The target is squalene-hopene cyclase from Betaproteobacteria, possibly a single domain of it: MPHGSLVVITGLAAEARVAEGPGICAIATGADPLRLERELERALRDGARAVLSFGIAAGLEGGHETGTIVIPDEVIAGSDRYATDPHWSERMRVALTVADARPLAGVDAPLLHPADKVRLHESTGAVAADMESHHAARITLRTGRPFAALRVIADPAQRTIPTAAAVGMRPDGGVNLIAVLSSLLRDPSQLPALARVAFDARVAIQTLARCRRELGTAFEGH

The starting design is a 64-residue minibinder: MKKKEKKEKIKKYEKYIREARKELDEVMEYEDETDDDDDIDEIVAAAKIVLRFLERRVKKLAKK

Predicted starting complex, target first:
């Protein structure tokens, strides 16, 4: 991409740190759609040339385990469907040896329970879900600029997410340690599940880092 | 606390401890290639703090 920066939209601060590099404007939005819209619109006004949604996601289909890379042709949110850039997406899939281009679902609340993940898969055909991609797609495509998404499964479809993990996310994409501790102390039964979520997230973020290295500084592939 | 309730609480916490320890061992054994994933480290630290708290509580309950 010869002009302007590439904007990389993430949820977690850790995801934004993986994406950082020359010519990259990485924005951690912490699943806050107002912050996402504000920051992304500013970056587009400042001449950003393309937008990538980059981070971890929930798996919606059995067989998509922690670490599975998803580079969709389409982001779905309710009745809205947002096409990704076909050439950019295919270059990334080739570079990372990803065959599956099935859709990614955008949701506005965390998917804590497997039943909700199954219902979303059945209603949309999506294989993964996150909380940023549909907003990033909507805003970017209005400007006519390329949009793509690369997400890595953290919690597979059968995984339940404990409340402690959900309350621990700050608006800036960091972790509210006090909220996590308070939730665990109120209900210690969450402890094994929280440890598993931490493991899932670590594996998925390591996979994101490998993707970053293989795609190069502009997320273009070979 | 009644003797039956104490036994049930000890059993419940021992299950949480055992399961959490298994998960935490996996997370700690997984080698991190990124230089900075402090957010995940904070979640792991919180889990370790609560694990130690539960271990202490089980020991106190077992002595009574």
């Amino acid at each position: 991409m010869p002009h302007g920066s590439l904007v990389v939209i993430t949820g977690l601060a850790a995801e934004a740190r993986v994406a950082e590099g020359p010519g990259i404007c990485a924005i951690a939005t912490g699943a806050d759609p107002l912050r996402l819209e504000r920051e992304l619109e500013r970056a587009l006004r400042d001449g950003a040339r393309a937008v990538l949604s980059f981070g971890i996601a929930a798996g919606l289909e059995g067989g998509h385990e922690t670490g599975t890379i998803v580079i969709p042709d389409e982001v779905i949110a309710g009745s809205d469907r947002y096409a990704t850039d076909p050439h950019w997406s295919e270059r990334m899939r080739v570079a990372l040896t990803v065959a599956d281009a099935r859709p990614l679902a955008g949701v506005d609340a965390p998917l804590l329970h497997p039943a909700d993940k199954v219902r979303l898969h059945e209603s949309t055909g999506a294989v993964a879900a996150d909380m940023e991609s549909h907003h990033a797609a909507r805003i970017t495509l209005r400007t006519g600029r390329p949009f793509a998404a690369l997400r890595v499964i953290a919690d597979p479809a059968q995984r339940t997410i404990p409340t402690a993990a959900a309350v621990g996310m700050r608006p800036d994409g960091g972790v509210n340690l006090i909220a996590v501790l308070s939730s665990l102390l109120r209900d210690p039964s969450q402890l094994p599940a929280l440890a598993r979520v931490a493991f899932d997230a670590r594996v998925a973020i390591q996979t994101l880092a490998r993707c970053r290295r293989e795609l190069g500084t502009a997320f273009e592939g070979h | 606390m009644k003797k039956k309730e104490k036994k049930e609480k000890i059993k419940k916490y021992e299950k949480y401890i055992r399961e959490a320890r298994k998960e935490l061992d996996e997370v700690m054994e997984y080698e991190d290639e990124t230089d900075d994933d402090d957010d995940i480290d904070e979640i792991v630290a919180a889990a370790k703090i609560v694990l130690r708290f539960l271990e202490r509580r089980v020991k106190k309950l077992a002595k009574k």

The site is mostly helical. The target presents a nonpolar stretch that includes Leu181, Leu185, Pro188, Leu191, Ala195 and Phe199, along with Arg17, Arg196, Arg202 and Arg213. The binder meets it with two helices and their connecting loop. All structures and binding outcomes here are predicted, and none is measured. Each variant is made from and compared with the best so far, the working design. Edited positions always belong to the binder.

The variant with alanine 20 to phenylalanine and leucine 24 to phenylalanine shows much poorer predicted binding. In helix 1, Phe20 keeps the target's Leu191 but trades Pro192 for Ala195, while Phe24 loses the Ala195 contact that leucine made. Contacts further along the binder also lapse, so the rings may be too bulky for the helix to sit properly.

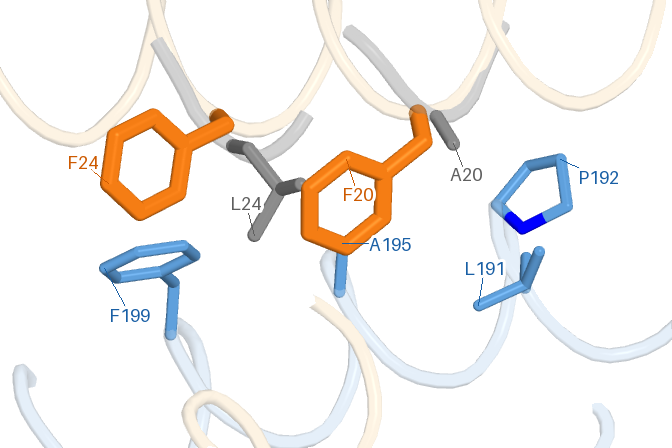
Alanine 20 and leucine 24 to phenylalanine near target Leu191, Pro192, Ala195 and Phe199, with old side chains gray, new ones orange and target residues blue. Dashes in these pictures mark polar contacts in a single prediction; the text follows the consensus of the predictions, so the two can differ.

Model output for tyrosine 16 to tryptophan and phenylalanine 53 to tyrosine: essentially unaltered binding. Trp16 still lies against the target's Pro188 and Ser189, and Tyr53 against Leu185. Both positions seem to tolerate another aromatic ring. The starting design stays.

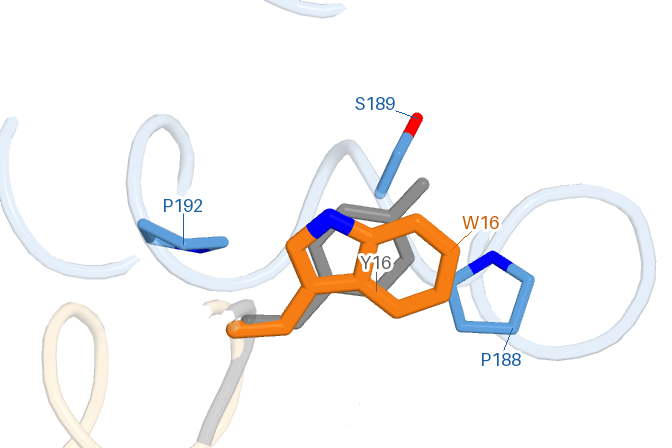
Tyrosine 16 to tryptophan beside target Pro188, Ser189 and Pro192.

Aspartate 37 to tyrosine with aspartate 41 to alanine is classed as reducing predicted affinity. Both aspartates formed salt bridges with the target's Arg202. Tyr37 only grazes Arg17 and Ala41 finds no lasting partner, so lost charge pairing is the likely cost.

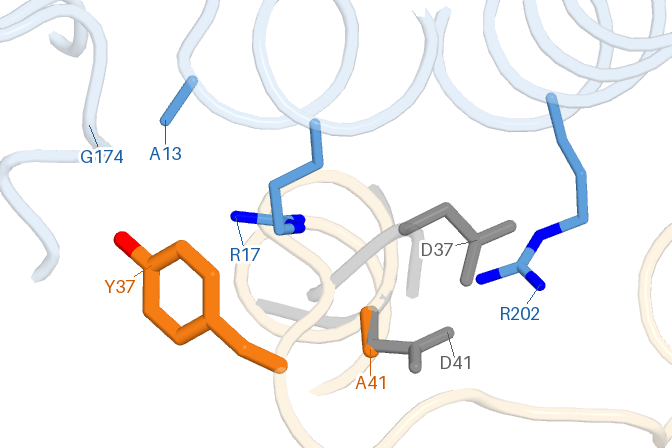
Aspartate 37 to tyrosine and aspartate 41 to alanine near target Arg17 and Arg202, with the old binder laid onto the new pose.

The variant with isoleucine 43 to leucine and valine 50 to phenylalanine behaves as an improved binder in the model. In helix 2, Leu43 keeps the target's Leu194 and exchanges Val175 for Val180 and Ala198. Phe50 retains valine's contacts with Leu184, Leu185 and Leu191 and also reaches Leu181 and Pro188. Fuller coverage of this nonpolar surface plausibly explains the gain. Both edits enter the working design.

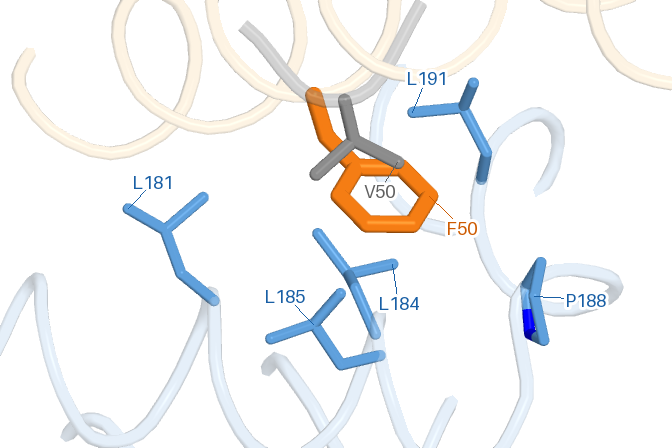
Valine 50 to phenylalanine among target Leu181, Leu184, Leu185, Pro188 and Leu191.

Note on tyrosine 16 to arginine and alanine 20 to tyrosine: predicted binding goes down sharply. No reliable pose emerges, so there are no new contacts to read. Tyr16 lay over the target's Pro188, Ser189 and Pro192, and Ala20 against Leu191. Charge on the prolines or crowding at position 20 could each be responsible.

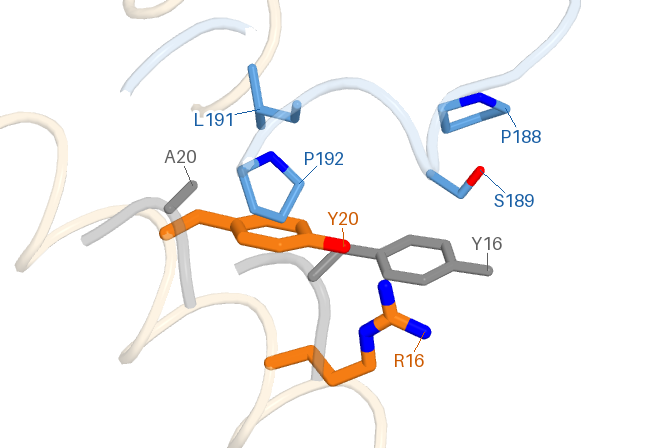
Tyrosine 16 to arginine and alanine 20 to tyrosine near target Pro188, Ser189, Leu191 and Pro192.

The variant with glutamate 23 to leucine and phenylalanine 50 to aspartate shows far poorer computed binding. The model again cannot place the binder with confidence. Glu23's salt bridge to the target's Arg196 is removed, and a carboxylate replaces the ring among the target's leucines. Burying charge there would be costly, though the two effects are not separated.

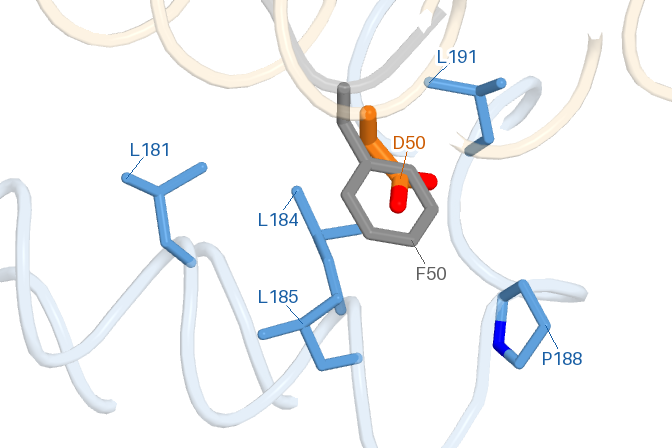
Phenylalanine 50 to aspartate beside target Leu181, Leu184, Leu185, Pro188 and Leu191.

Model output for aspartate 38 to arginine and aspartate 39 to glutamate: improved binding. Neither aspartate, at the start of helix 2, held a steady contact in the working design. The longer Glu39 forms a salt bridge with the target's Arg17 and rests against Gly174. Arg38 also sits near Arg17, an unpromising pairing of like charges, so Glu39 is the likelier contributor. Both edits are carried forward.

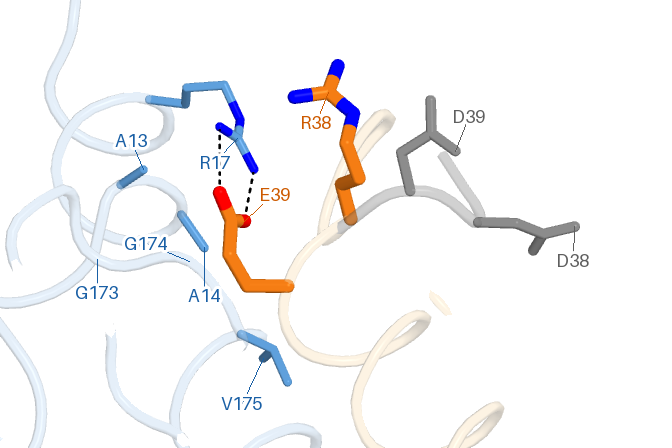
Aspartate 38 to arginine and aspartate 39 to glutamate near target Arg17, Gly173 and Gly174, with the old binder laid onto the new pose.

Glutamate 19 to aspartate with glutamate 33 to glutamine is classed as roughly neutral for predicted affinity. Asp19 keeps the contact with the target's Pro192. In the loop, Gln33 gives up a backbone hydrogen bond to Gln206 and a salt bridge to Arg213, merely brushing both. Those bonds appear dispensable here. Neither edit is kept.

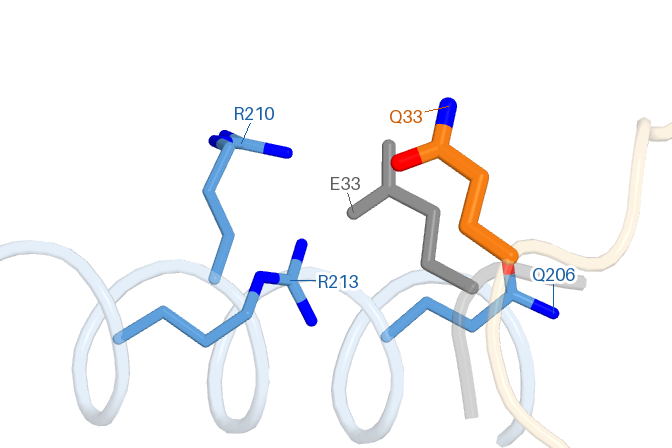
Glutamate 33 to glutamine near target Gln206, Arg210 and Arg213.

The variant with tyrosine 13 to lysine and arginine 38 to glutamate behaves as a severely compromised binder in the model. No dependable pose is found. Glu38 might be expected to suit the target's Arg17, and aspartate was tolerated here earlier. Suspicion therefore falls on losing Tyr13's ring against Pro188, although that edit is not tested alone.

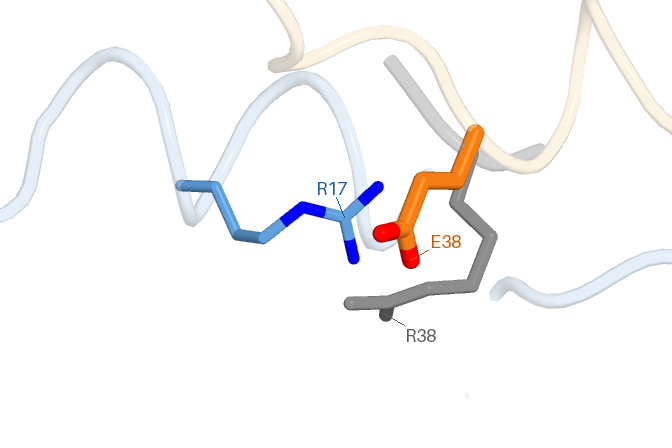
Arginine 38 to glutamate beside target Arg17.

Note on tyrosine 16 to glutamine and aspartate 37 to serine: predicted binding goes down. Gln16 still touches the target's Pro188 and Ser189 but no longer Pro192, and Ser37 makes only slight contact with Arg202 in place of a salt bridge. Either loss could matter.

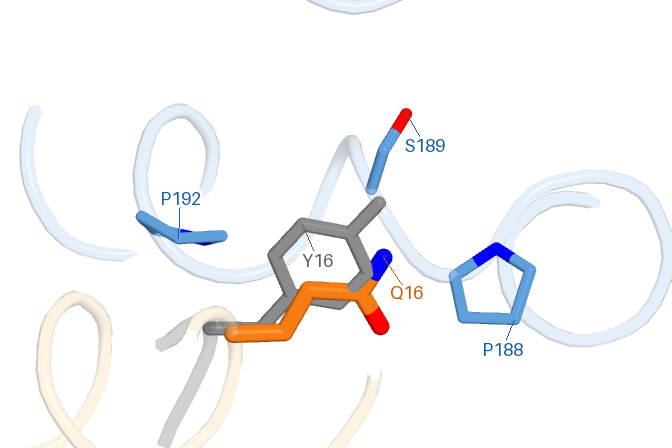
Tyrosine 16 to glutamine beside target Pro188, Ser189 and Pro192.

The variant with isoleucine 40 to methionine and leucine 51 to alanine shows much poorer predicted binding. Met40 keeps the target's Ala201 but loses Arg202, and the short Ala51 scarcely reaches Leu191, which leucine lay against. The loop's hydrogen bonds to Gln206 disappear too, suggesting that these helix 2 side chains help seat the whole binder.

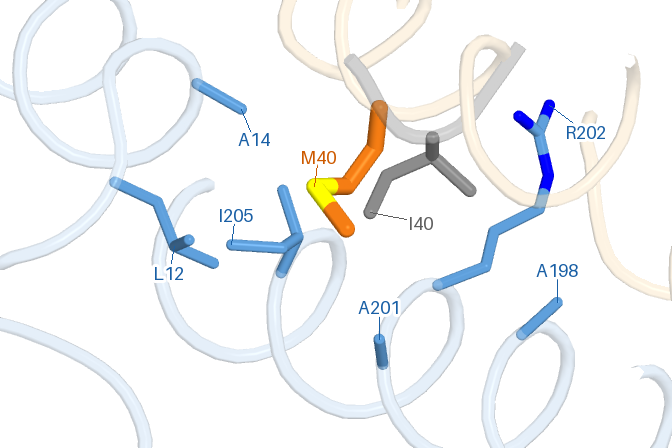
Isoleucine 40 to methionine near target Ala198, Ala201, Arg202 and Ile205.

Model output for aspartate 36 to isoleucine and leucine 43 to isoleucine: about the same binding. Ile36 replaces a salt bridge to the target's Arg17 with a backbone hydrogen bond and adds contact with Val18. Ile43 keeps Leu194 and swaps Ala198 for Val175, while loop bonds to Gln206 and Arg213 lapse. Gains and losses may cancel, and the working design stands.

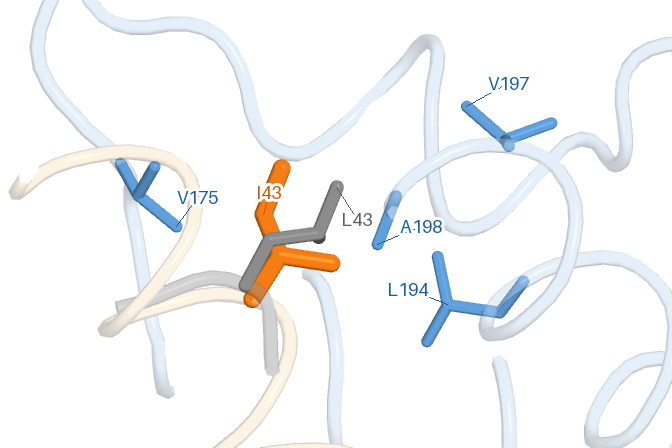
Leucine 43 to isoleucine among target Val175, Leu194, Val197 and Ala198.

Glutamate 23 to tyrosine with aspartate 36 to isoleucine is classed as enhancing predicted affinity. Tyr23 gives up the salt bridge to the target's Arg196 but still lies along that residue and Ala195, and its ring reaches Phe199. Ile36 again hydrogen-bonds to Arg17 through the backbone and touches Val18, and the binder's Glu31 gains a salt bridge to Arg202. Added nonpolar contact may outweigh the lost charge pairs, though neither edit is isolated. Both join the working design.

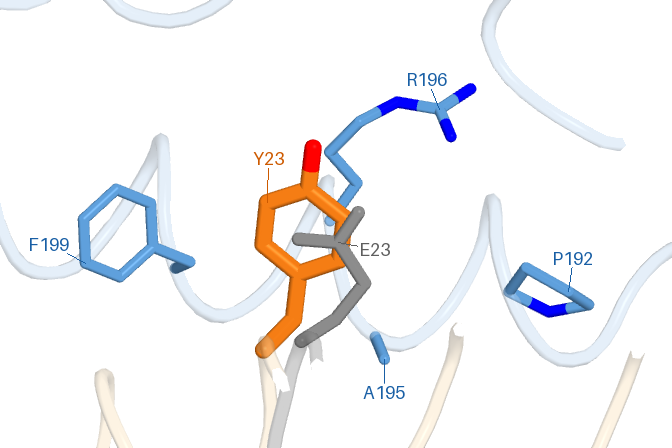
Glutamate 23 to tyrosine beside target Pro192, Ala195, Arg196 and Phe199.

The variant with glutamate 33 to tyrosine and aspartate 37 to methionine behaves as a compromised binder in the model. Tyr33 makes no stable contact where glutamate engaged the target's Gln206 and Arg213. Met37 lies against Arg202, Ile205 and Gln206 but cannot reproduce aspartate's salt bridge or hydrogen bond. Since glutamine was tolerated at 33, Asp37 is probably the greater loss.

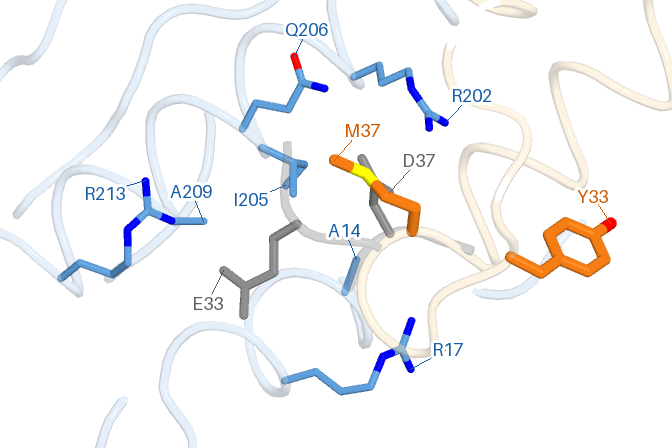
Glutamate 33 to tyrosine and aspartate 37 to methionine near target Arg202, Ile205, Gln206 and Arg213.

Note on glutamate 33 to glutamine and phenylalanine 50 to tryptophan: predicted binding drops steeply. Gln33 holds no steady contact. Trp50 keeps most of phenylalanine's partners but loses the target's Leu181, and the binder's Tyr13 leaves Pro188. Gln33 appeared earlier in a neutral variant, which points to the larger ring as a poor fit.

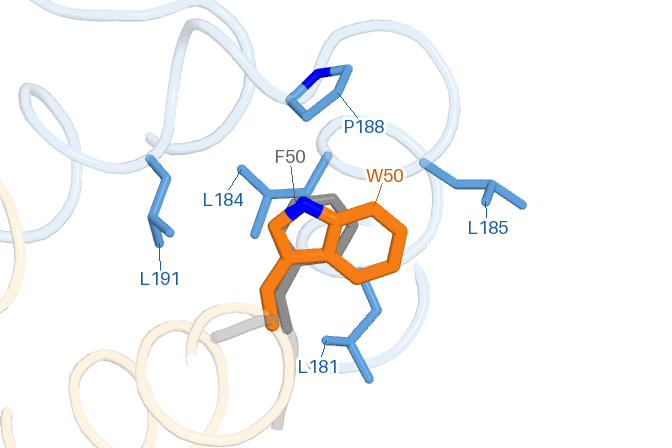
Phenylalanine 50 to tryptophan among target Leu181, Leu184, Leu185, Pro188 and Leu191.

The best design overall carries Tyr23, Ile36, Arg38, Glu39, Leu43 and Phe50. It is predicted to bind far better than the start, with a confidently modelled interface: MKKKEKKEKIKKYEKYIREARKYLDEVMEYEDETDIDREIDELVAAAKIFLRFLERRVKKLAKK

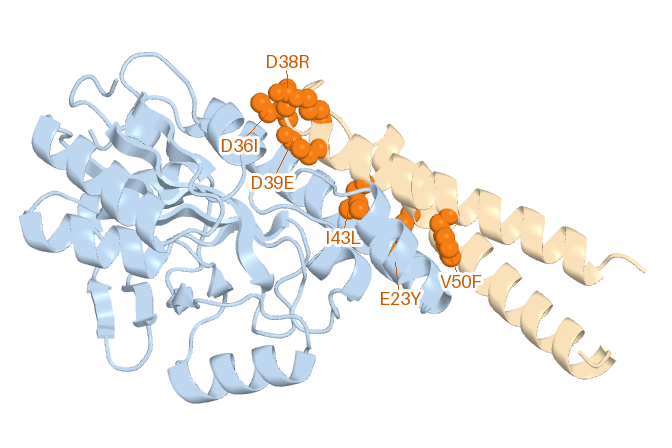
The final complex, with the target pale blue, the binder pale orange and side chains that differ from the start as orange spheres.

The predictions favor a binder that covers the target's nonpolar stretch with side chains of well-matched size. That means phenylalanine at 50 among the leucines, leucine at 51 against Leu191, and branched aliphatic residues at 40 and 43. Along helix 1 they favor aromatic rings at 13 and 16 on the prolines, tyrosine at 23 reaching Phe199, and alanine at 20. Around this core, they favor carboxylates at 37 and 41 for the target's Arg202 and at 39 for Arg17, while 36 can be nonpolar.

They disfavor large rings at 20 and 24, aspartate or tryptophan at 50, charged or small polar replacements for the rings at 13 and 16, shortening Leu51, and removing the charge at 37. Because the edits come in pairs, each of these single-position preferences remains an inference.